Tuning a minibinder against a nucleotide N-hydrolase

The target is 2'-deoxynucleoside 5'-phosphate N-hydrolase 1 from Candidatus Nomurabacteria, or possibly one domain of it: MAMKIIVTHSSGFNFKEELYRPIRSSVLNTEHNFYLPQETGKEKITKEMVRNSDLIFAEVSYPSTGQGIELGWANIFNTPIVCFYKSGTKPSNALQHITNTFIEYLDERDLVDKLTNFLKNTFK

The starting design is a 91-residue minibinder: SARRLADLSPAEKRQRPQLRTLRKAYVRRFRRIAAKGDQLSPAKKRRVMREAKKFMKVLRAHLREAVRDGDDEDAAEIREQMRIIRRLMAQ

Modelled complex:
Amino acid sequence: MAMKIIVTHSSGFNFKEELYRPIRSSVLNTEHNFYLPQETGKEKITKEMVRNSDLIFAEVSYPSTGQGIELGWANIFNTPIVCFYKSGTKPSNALQHITNTFIEYLDERDLVDKLTNFLKNTFK
Amino acid sequence: SARRLADLSPAEKRQRPQLRTLRKAYVRRFRRIAAKGDQLSPAKKRRVMREAKKFMKVLRAHLREAVRDGDDEDAAEIREQMRIIRRLMAQ
């Protein structure tokens, strides 16, 4: 049941409070293995990490060249990608070439609720 | 009963890509675990087999819905996913 999930995102927002804390404070943290690349330092997502993961959770509200490279690796390796974005932002149209799964969220609680619902859809 | 894709609610239309992505993630997980086959304990092998059987039931349910809705592309993908899982279970 536990999946290996890489979280990728722009560095241009308060991701520690808006993305990392909500995930780590949720029951999802006990159910899945989330890799949060900047949680404990300047860790980087590598090609091999993407190849060996089950799913990419991509927060795509703000443009990021580094994220684009990581998602390009996921596309080549056929690693599934689910994209989440804040209400009122506009993800790059280029992302539609690598995934068709986009989920809008309103706030941190809604982010966790929608990620929870997404991850439970297959095995209810 | 036979439903057309045009008959799906807006919520159902949003959910279909999510289900497809999640199915792909679980198939990838089963392939990754199967690659470790000789390194798995008998207890872990039994747990993985139980999970694979549950996933096959889900795949069969999703296949019936895709066929009912005339979603030929999704039905073909699910049939291939079922073949993959059956092959992994036979190892």

The binder's first helix makes most of the contacts. Its Pro17, Gln18 and Thr21 sit around target Thr101, and its Leu22 rests on target Phe118, Leu119, Asn121 and Thr122. Further along, binder Arg28 hydrogen-bonds to the target's loops, Arg29 lies against the target's N-terminus, and Arg32 forms a salt bridge with target Asp54. The second helix reaches target Met1, Thr122 and Phe123.

All structures and binding outcomes here are computer predictions, not measurements. Each trial mutates the binder and is compared with the reference, meaning the best design so far.

Trial 1. The Leu22Arg, Ala25Leu variant's affinity is estimated to be far lower than that of the reference, which is still the starting design. Arg22 hydrogen-bonds to the backbone of target Phe118 and Lys120 but gives up leucine's packing on Leu119, Asn121 and Thr122. Leu25 leaves target Leu55 for Met3, Asp54 and Pro80. A charge in a greasy patch could be costly, as could extra bulk at 25, and this trial cannot separate them.

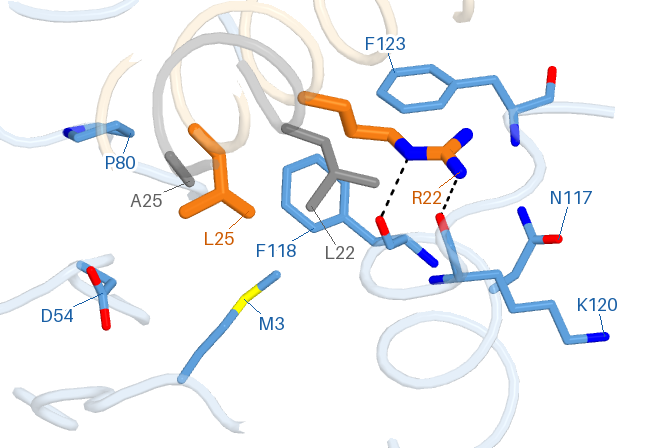
Leu22Arg and Ala25Leu near target Met3, Asp54, Pro80, Phe118 and Phe123, with old side chains gray, new ones orange and target residues blue. Here and below, any dashes link polar atoms that lie close in one sampled model; only those that persist from model to model count as bonds in the text.

Trial 2. With Arg29Tyr, engagement with the target likely intensifies. Tyrosine keeps arginine's packing on target Met1, Ala2 and Met3, while a backbone hydrogen bond with Asp54 replaces the one to Ala2. An aromatic ring probably suits this methionine-rich surface better than a flexible, charged chain. This variant becomes the reference.

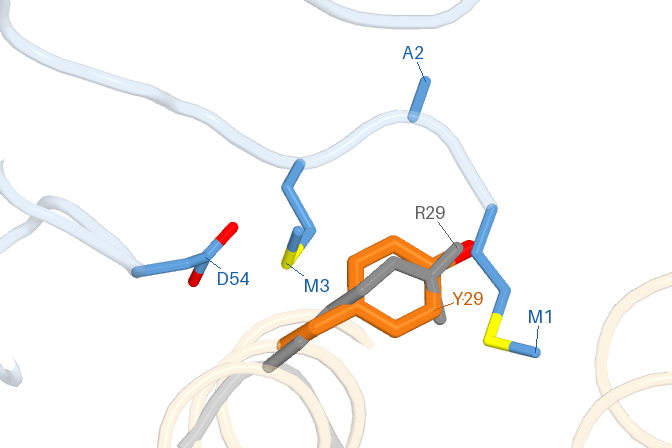
Arg29Tyr beside target Met1, Ala2, Met3 and Asp54.

Trial 3. Honestly, Leu19Ala looks like a wash in the prediction. Leucine touches only target Asn121, and alanine has no lasting contact at all. A hydrophobic side chain brushing a polar one apparently contributes little. The reference keeps Leu19.

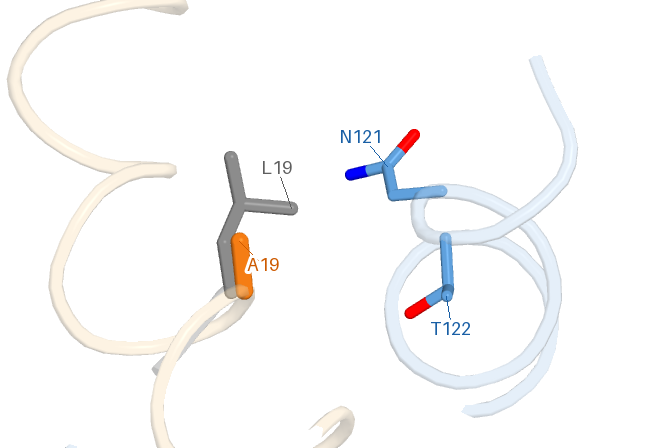
Leu19Ala near target Asn121 and Thr122.

Trial 4. For Tyr29Glu, the computed verdict is a large loss. The model cannot place this binder reliably, so there are no new contacts to inspect. Glutamate removes the ring lying on target Met1, Ala2 and Met3 and would put a negative charge near Asp54. Either effect could explain the result.

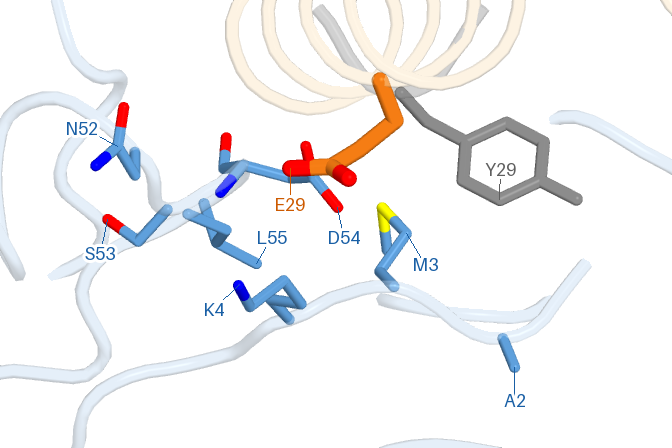
Tyr29Glu overlaid on the reference pose, near target Ala2, Met3, Lys4 and Asp54.

Trial 5. With the reference as the baseline, Gln18Glu leaves predicted affinity about level. Both side chains lie against target Thr101, Ile103 and Phe118. They are nearly the same shape, so the fit seems to survive the added charge. Gln18 stays.

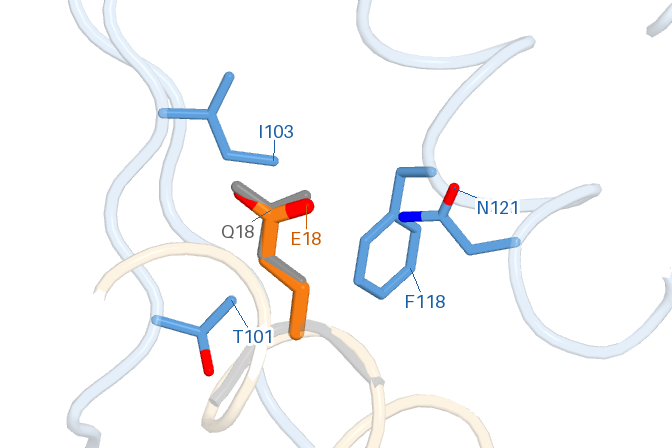
Gln18Glu beside target Thr101, Ile103 and Phe118.

Trial 6. Next are Gln18Tyr, Tyr29Val and Arg32Tyr, and the predicted call is sharply reduced binding. No dependable pose emerges. Valine offers much less surface to the target's N-terminal methionines, Tyr32 cannot form a salt bridge with target Asp54, and Tyr18 may crowd target Ile103 and Phe118. Any of the three could be responsible.

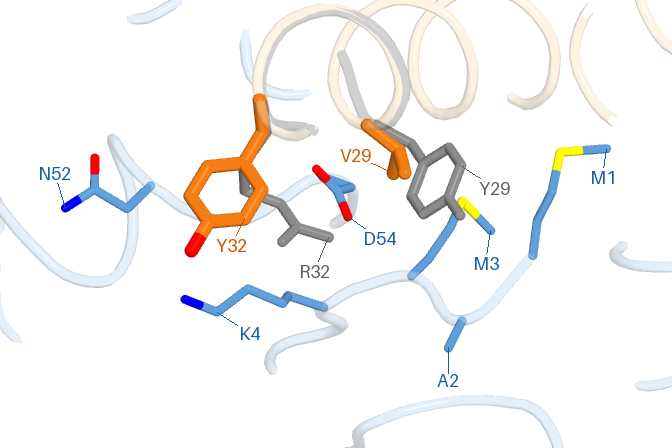
Arg32Tyr and Tyr29Val overlaid on the reference pose, near target Met1, Met3, Lys4 and Asp54.

Trial 7. The Leu19Phe, Tyr29Phe, Glu51Gln variant's estimated affinity is close to that of the reference. Phe19 touches target Asn121 as leucine does. Phe29 still covers target Met1, Ala2 and Met3, without the hydrogen bond to Asp54, and Gln51 keeps the packing on Met1 but loses the bond to its backbone. This suggests that the ring at 29 matters more than its hydroxyl, although the mutations could offset one another. None is kept.

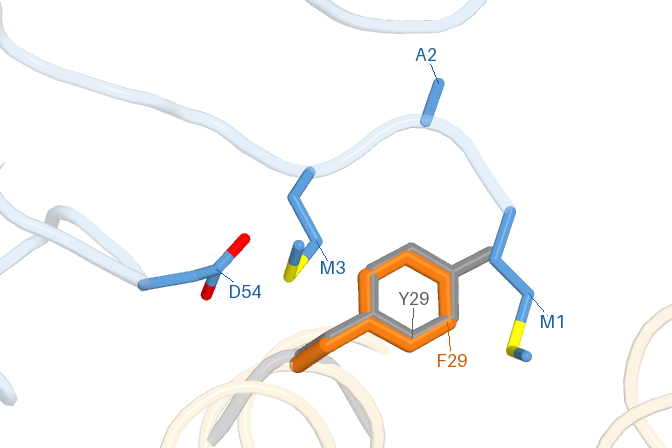
Tyr29Phe beside target Met1, Ala2, Met3 and Asp54.

Trial 8. With Gln18Arg, Leu22Ile and Arg28Ser, engagement likely fades badly. The binder's placement becomes uncertain. In the reference, Arg28 hydrogen-bonds to target Thr79 and to the backbone of Arg51, Ser53 and Phe77, a network that serine is too short to reproduce. That is a plausible cause, but the new charge at 18 and the altered branching at 22 may also count.

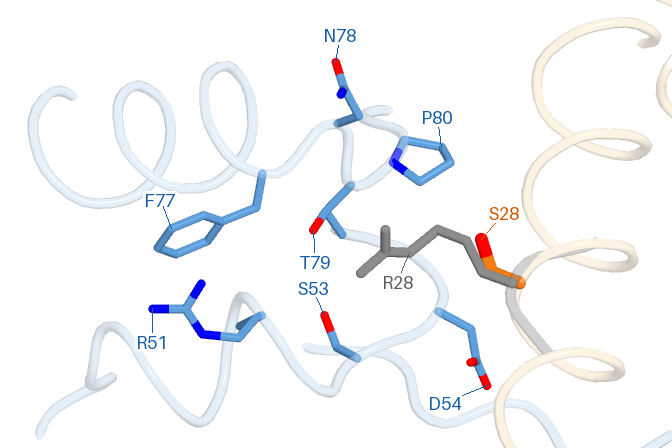
Arg28Ser overlaid on the reference pose, near target Arg51, Ser53, Phe77 and Thr79.

Trial 9. The Lys54Glu, His62Arg mutant looks like a draw in the model. Binder Lys54 rests on target Phe123 and His62 on Thr122, whereas Glu54 only grazes Phe123 and Arg62 skims Asn121, Thr122 and Lys124. Binder Phe55 also comes off Phe123. These second-helix contacts appear to be loosely constrained, and the reference stands.

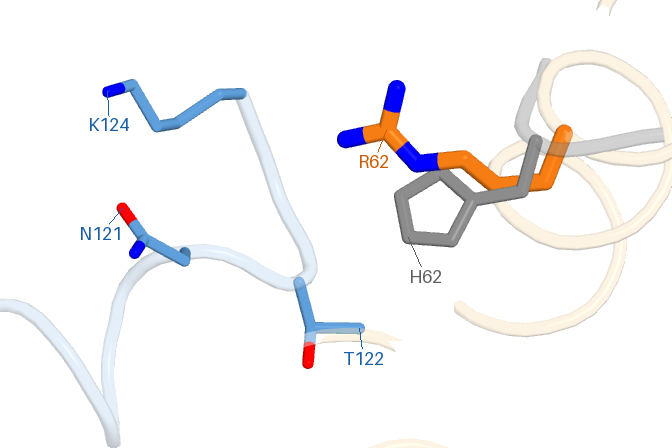
His62Arg near target Asn121, Thr122 and Lys124.

Trial 10. Tyr26Val with Ala61Arg gets a predicted verdict of a gain. Tyr26 contacts target Met1, Met3, Thr122 and Phe123 and hydrogen-bonds to the backbone of Leu119, while valine keeps only Met1. Arg61 reaches the backbone of Lys124, the target's last residue, where alanine has no steady contact. Binder Leu22 also picks up target Asn121, and Val58 loses Thr122. The new hydrogen bond may help, or the smaller residue may let the helix settle more comfortably. Both mutations enter the reference.

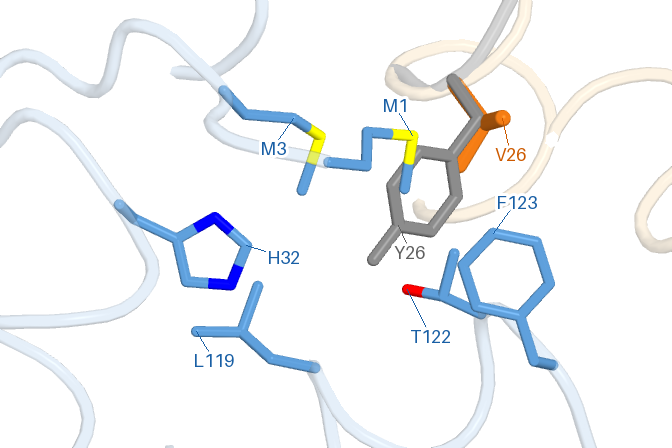
Tyr26Val near target Met1, Met3, Leu119, Thr122 and Phe123.

Trial 11. Against the new reference, Ala34Met keeps predicted affinity at baseline. Position 34 is on the first helix, but neither side chain makes sustained contact with the target, so the extra hydrophobic surface presumably has nothing to bind. Ala34 stays.

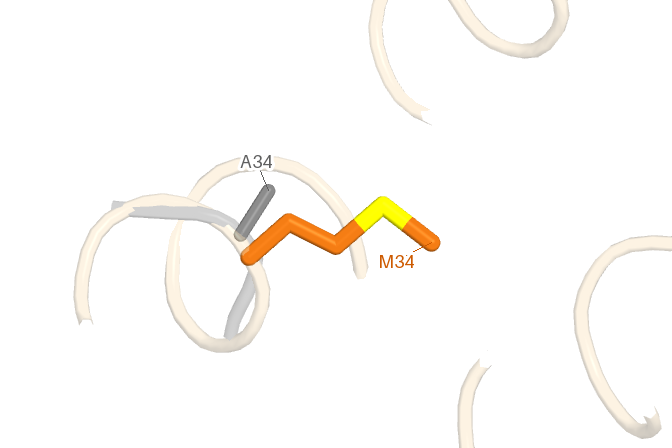
Ala34Met, with no target residue close enough to draw.

Trial 12. For Lys24Arg and Val58Thr, the predicted call is little effect on binding. Arg24 leans on target Pro80 just as lysine does. Thr58 trades valine's contact with target Phe123 for packing on Thr122 and a hydrogen bond to its backbone. Binder Ala25 and Val26 gain target Pro80 and Thr122, respectively. The added contacts bring no clear benefit, and the pair is not kept.

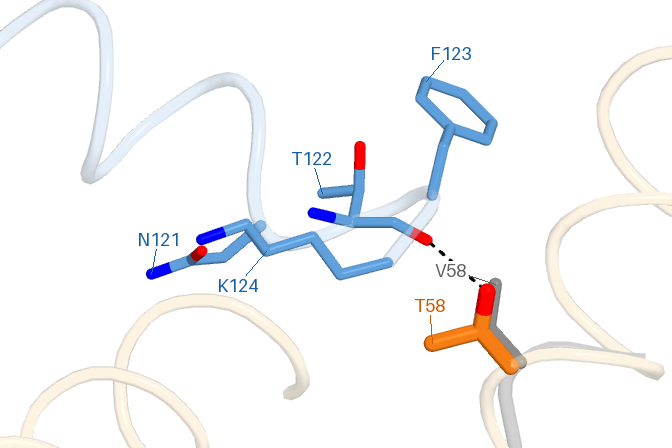
Val58Thr near target Asn121, Thr122, Phe123 and Lys124.

Trial 13. The Gln18Tyr, Arg28Met, Lys54Ala variant's affinity is estimated to be far below the reference's. The binder shifts, and none of the three new residues holds a contact. Binder Leu19, Thr21 and Tyr29 also lose target Asn121, Thr101 and Met3, respectively. Methionine cannot supply arginine's hydrogen bonds to the target loops, which makes position 28 a suspect again. However, Tyr18 is also present in trial 6, so the blame remains open.

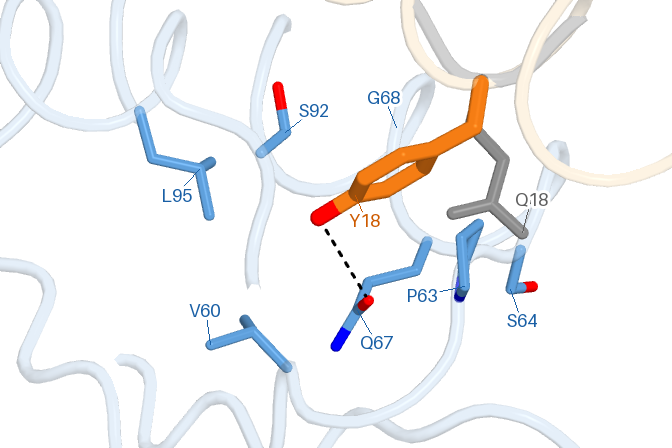
Gln18Tyr with the old binder overlaid on the new pose, near target Pro63, Ser64, Gln67 and Leu95.

Trial 14. With Pro17Asn and Arg32Asp, engagement likely drops steeply. The model settles on no reliable arrangement. Aspartate at 32 would replace the salt bridge to target Asp54 with like-charge repulsion, while Asn17 may disturb the contacts with target Asn100 and Thr101. The charge reversal is the easier explanation, but it is not tested alone.

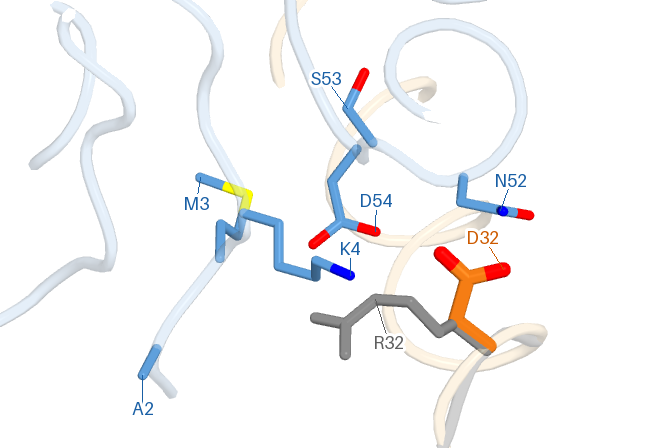
Arg32Asp overlaid on the reference pose, near target Met3, Lys4 and Asp54.

Trial 15. The Leu22Glu, Val58Ala mutant looks like a step backward in the prediction. Glu22 retains leucine's contacts with target Phe118, Leu119, Asn121 and Thr122, and adds hydrogen bonds to the last two. Ala58 touches target Thr122 instead of Phe123. The new bonds may not repay the cost of stripping water from a carboxylate in a partly hydrophobic site, though the smaller residue at 58 could contribute too.

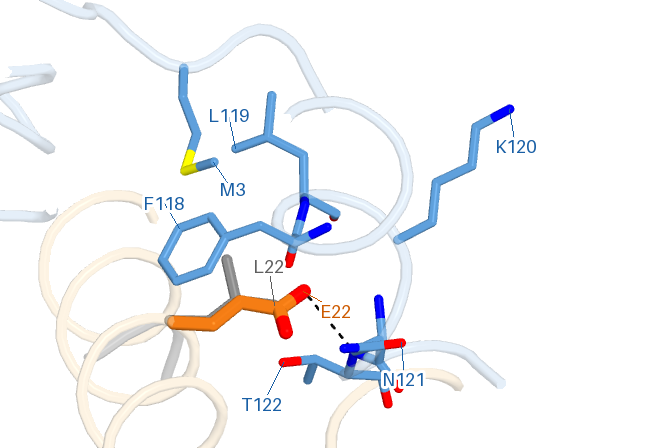
Leu22Glu beside target Phe118, Leu119, Asn121 and Thr122.

Trial 16. For Pro17Ser, Val58Thr and Glu65Asp, the computed verdict is a gain. Ser17 keeps proline's backbone hydrogen bond to target Thr101 and adds bonds to the Thr101 side chain and the Asn100 backbone. Thr58 bonds to the backbone of target Thr122 while staying on Phe123, and binder Arg61 now also bonds to the Phe123 backbone. Position 65 has no steady contact before or after. Since Val58Thr is part of a neutral pair in trial 12, Ser17 is a tempting explanation, but nothing isolates it. All three go into the reference.

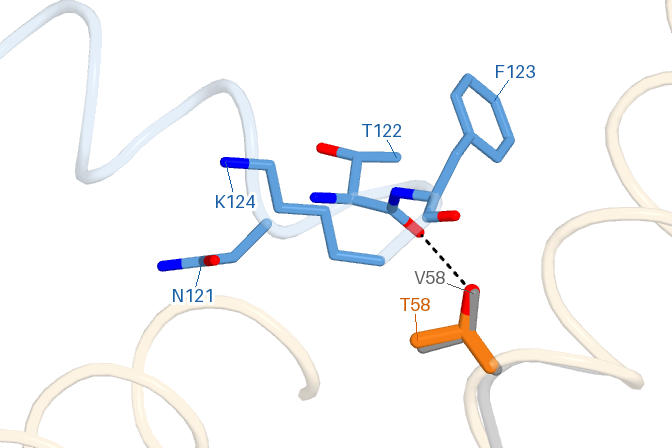
Val58Thr beside target Asn121, Thr122, Phe123 and Lys124.

Trial 17. Relative to that reference, Ser17Ala with Glu51Met greatly lowers predicted affinity. The binder adopts a different pose, in which Ala17 has none of serine's bonds to target Asn100 and Thr101. Binder Met51 keeps target Phe123 but loses glutamate's packing and hydrogen bond at Met1. Removing polar anchors at both ends of the interface may be what lets it move.

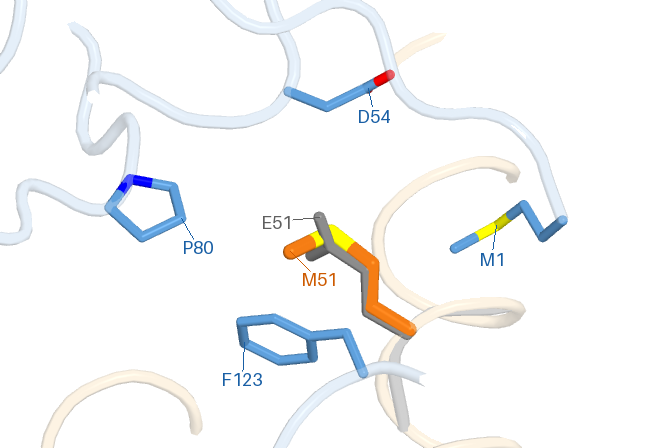
Glu51Met with the old binder overlaid on the new pose, near target Met1, Asp54, Pro80 and Phe123.

Trial 18. On Val26Ala, the predicted call is essentially unchanged binding. Alanine keeps target Met1 and loses Thr122. Meanwhile, binder Ala25 gains target Met3, and Arg32 hydrogen-bonds to the backbone of target Ala2. Position 26 seems to need little bulk, perhaps because its neighbors compensate. Val26 stays.

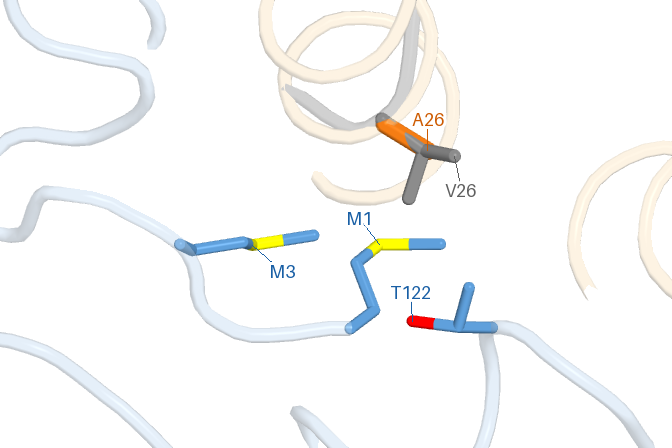
Val26Ala near target Met1, Met3 and Thr122.

Trial 19. The Leu22Phe, Tyr29Glu variant's estimated affinity is much lower than the reference's. No trustworthy pose is found. Tyr29Glu does this by itself in trial 4, presumably by losing the ring's packing or repelling target Asp54. We therefore learn little about whether phenylalanine can replace leucine against target Phe118 and Leu119.

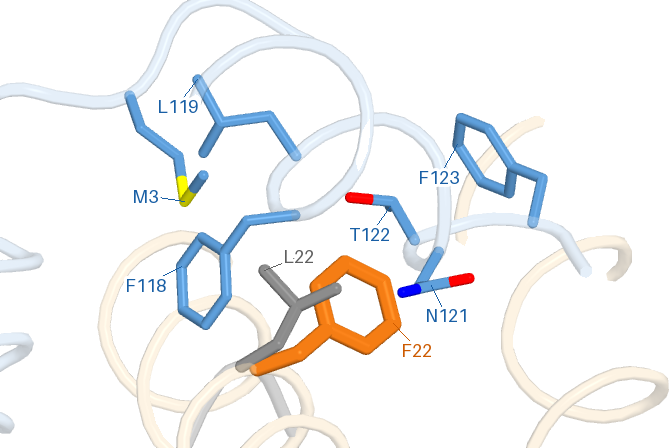
Leu22Phe overlaid on the reference pose, near target Phe118, Leu119, Thr122 and Phe123.

The best design overall comes from trial 16 and carries Pro17Ser, Tyr26Val, Arg29Tyr, Val58Thr, Ala61Arg and Glu65Asp. It is predicted to bind far better than the starting design, with a confidently modelled interface: SARRLADLSPAEKRQRSQLRTLRKAVVRYFRRIAAKGDQLSPAKKRRVMREAKKFMKTLRRHLRDAVRDGDDEDAAEIREQMRIIRRLMAQ

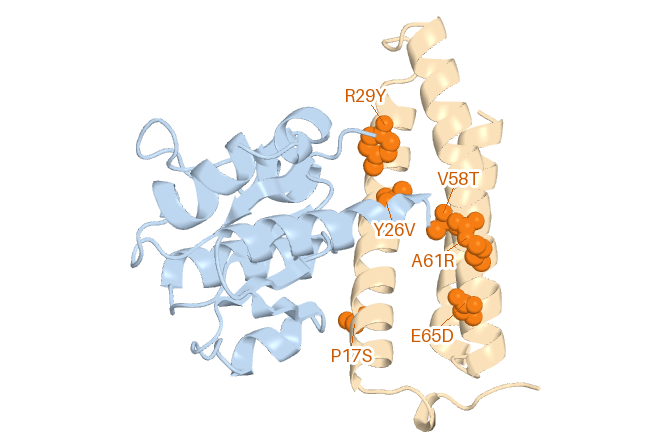
The final complex, with the target pale blue, the binder pale orange and side chains that differ from the start as orange spheres.

So what does this target want? The predictions most clearly favor an aromatic ring at binder position 29, lying over target Met1, Ala2 and Met3. Tyrosine improves on arginine, phenylalanine appears acceptable, and glutamate is the residue to avoid.

They also favor keeping Leu22 on target Phe118 and Leu119, Arg28 bonded into the target loops around Ser53 and Thr79, and Arg32 paired with target Asp54. Every variant that replaces one of these fares worse, though always with other mutations present. On similarly mixed evidence, be wary of tyrosine or arginine at 18 and of extra bulk at 25.

At the edges, the favored designs have short hydroxyl side chains, with Ser17 at target Asn100 and Thr101 and Thr58 at target Thr122. Arg61 reaches the target's C-terminal backbone, and a small residue suffices at 26. Binder positions 19, 24, 34, 54 and 62 look more forgiving. Extra hydrogen bonds alone are a poor guide, since the variants with a charge at 22 make new ones and are still predicted to bind more weakly.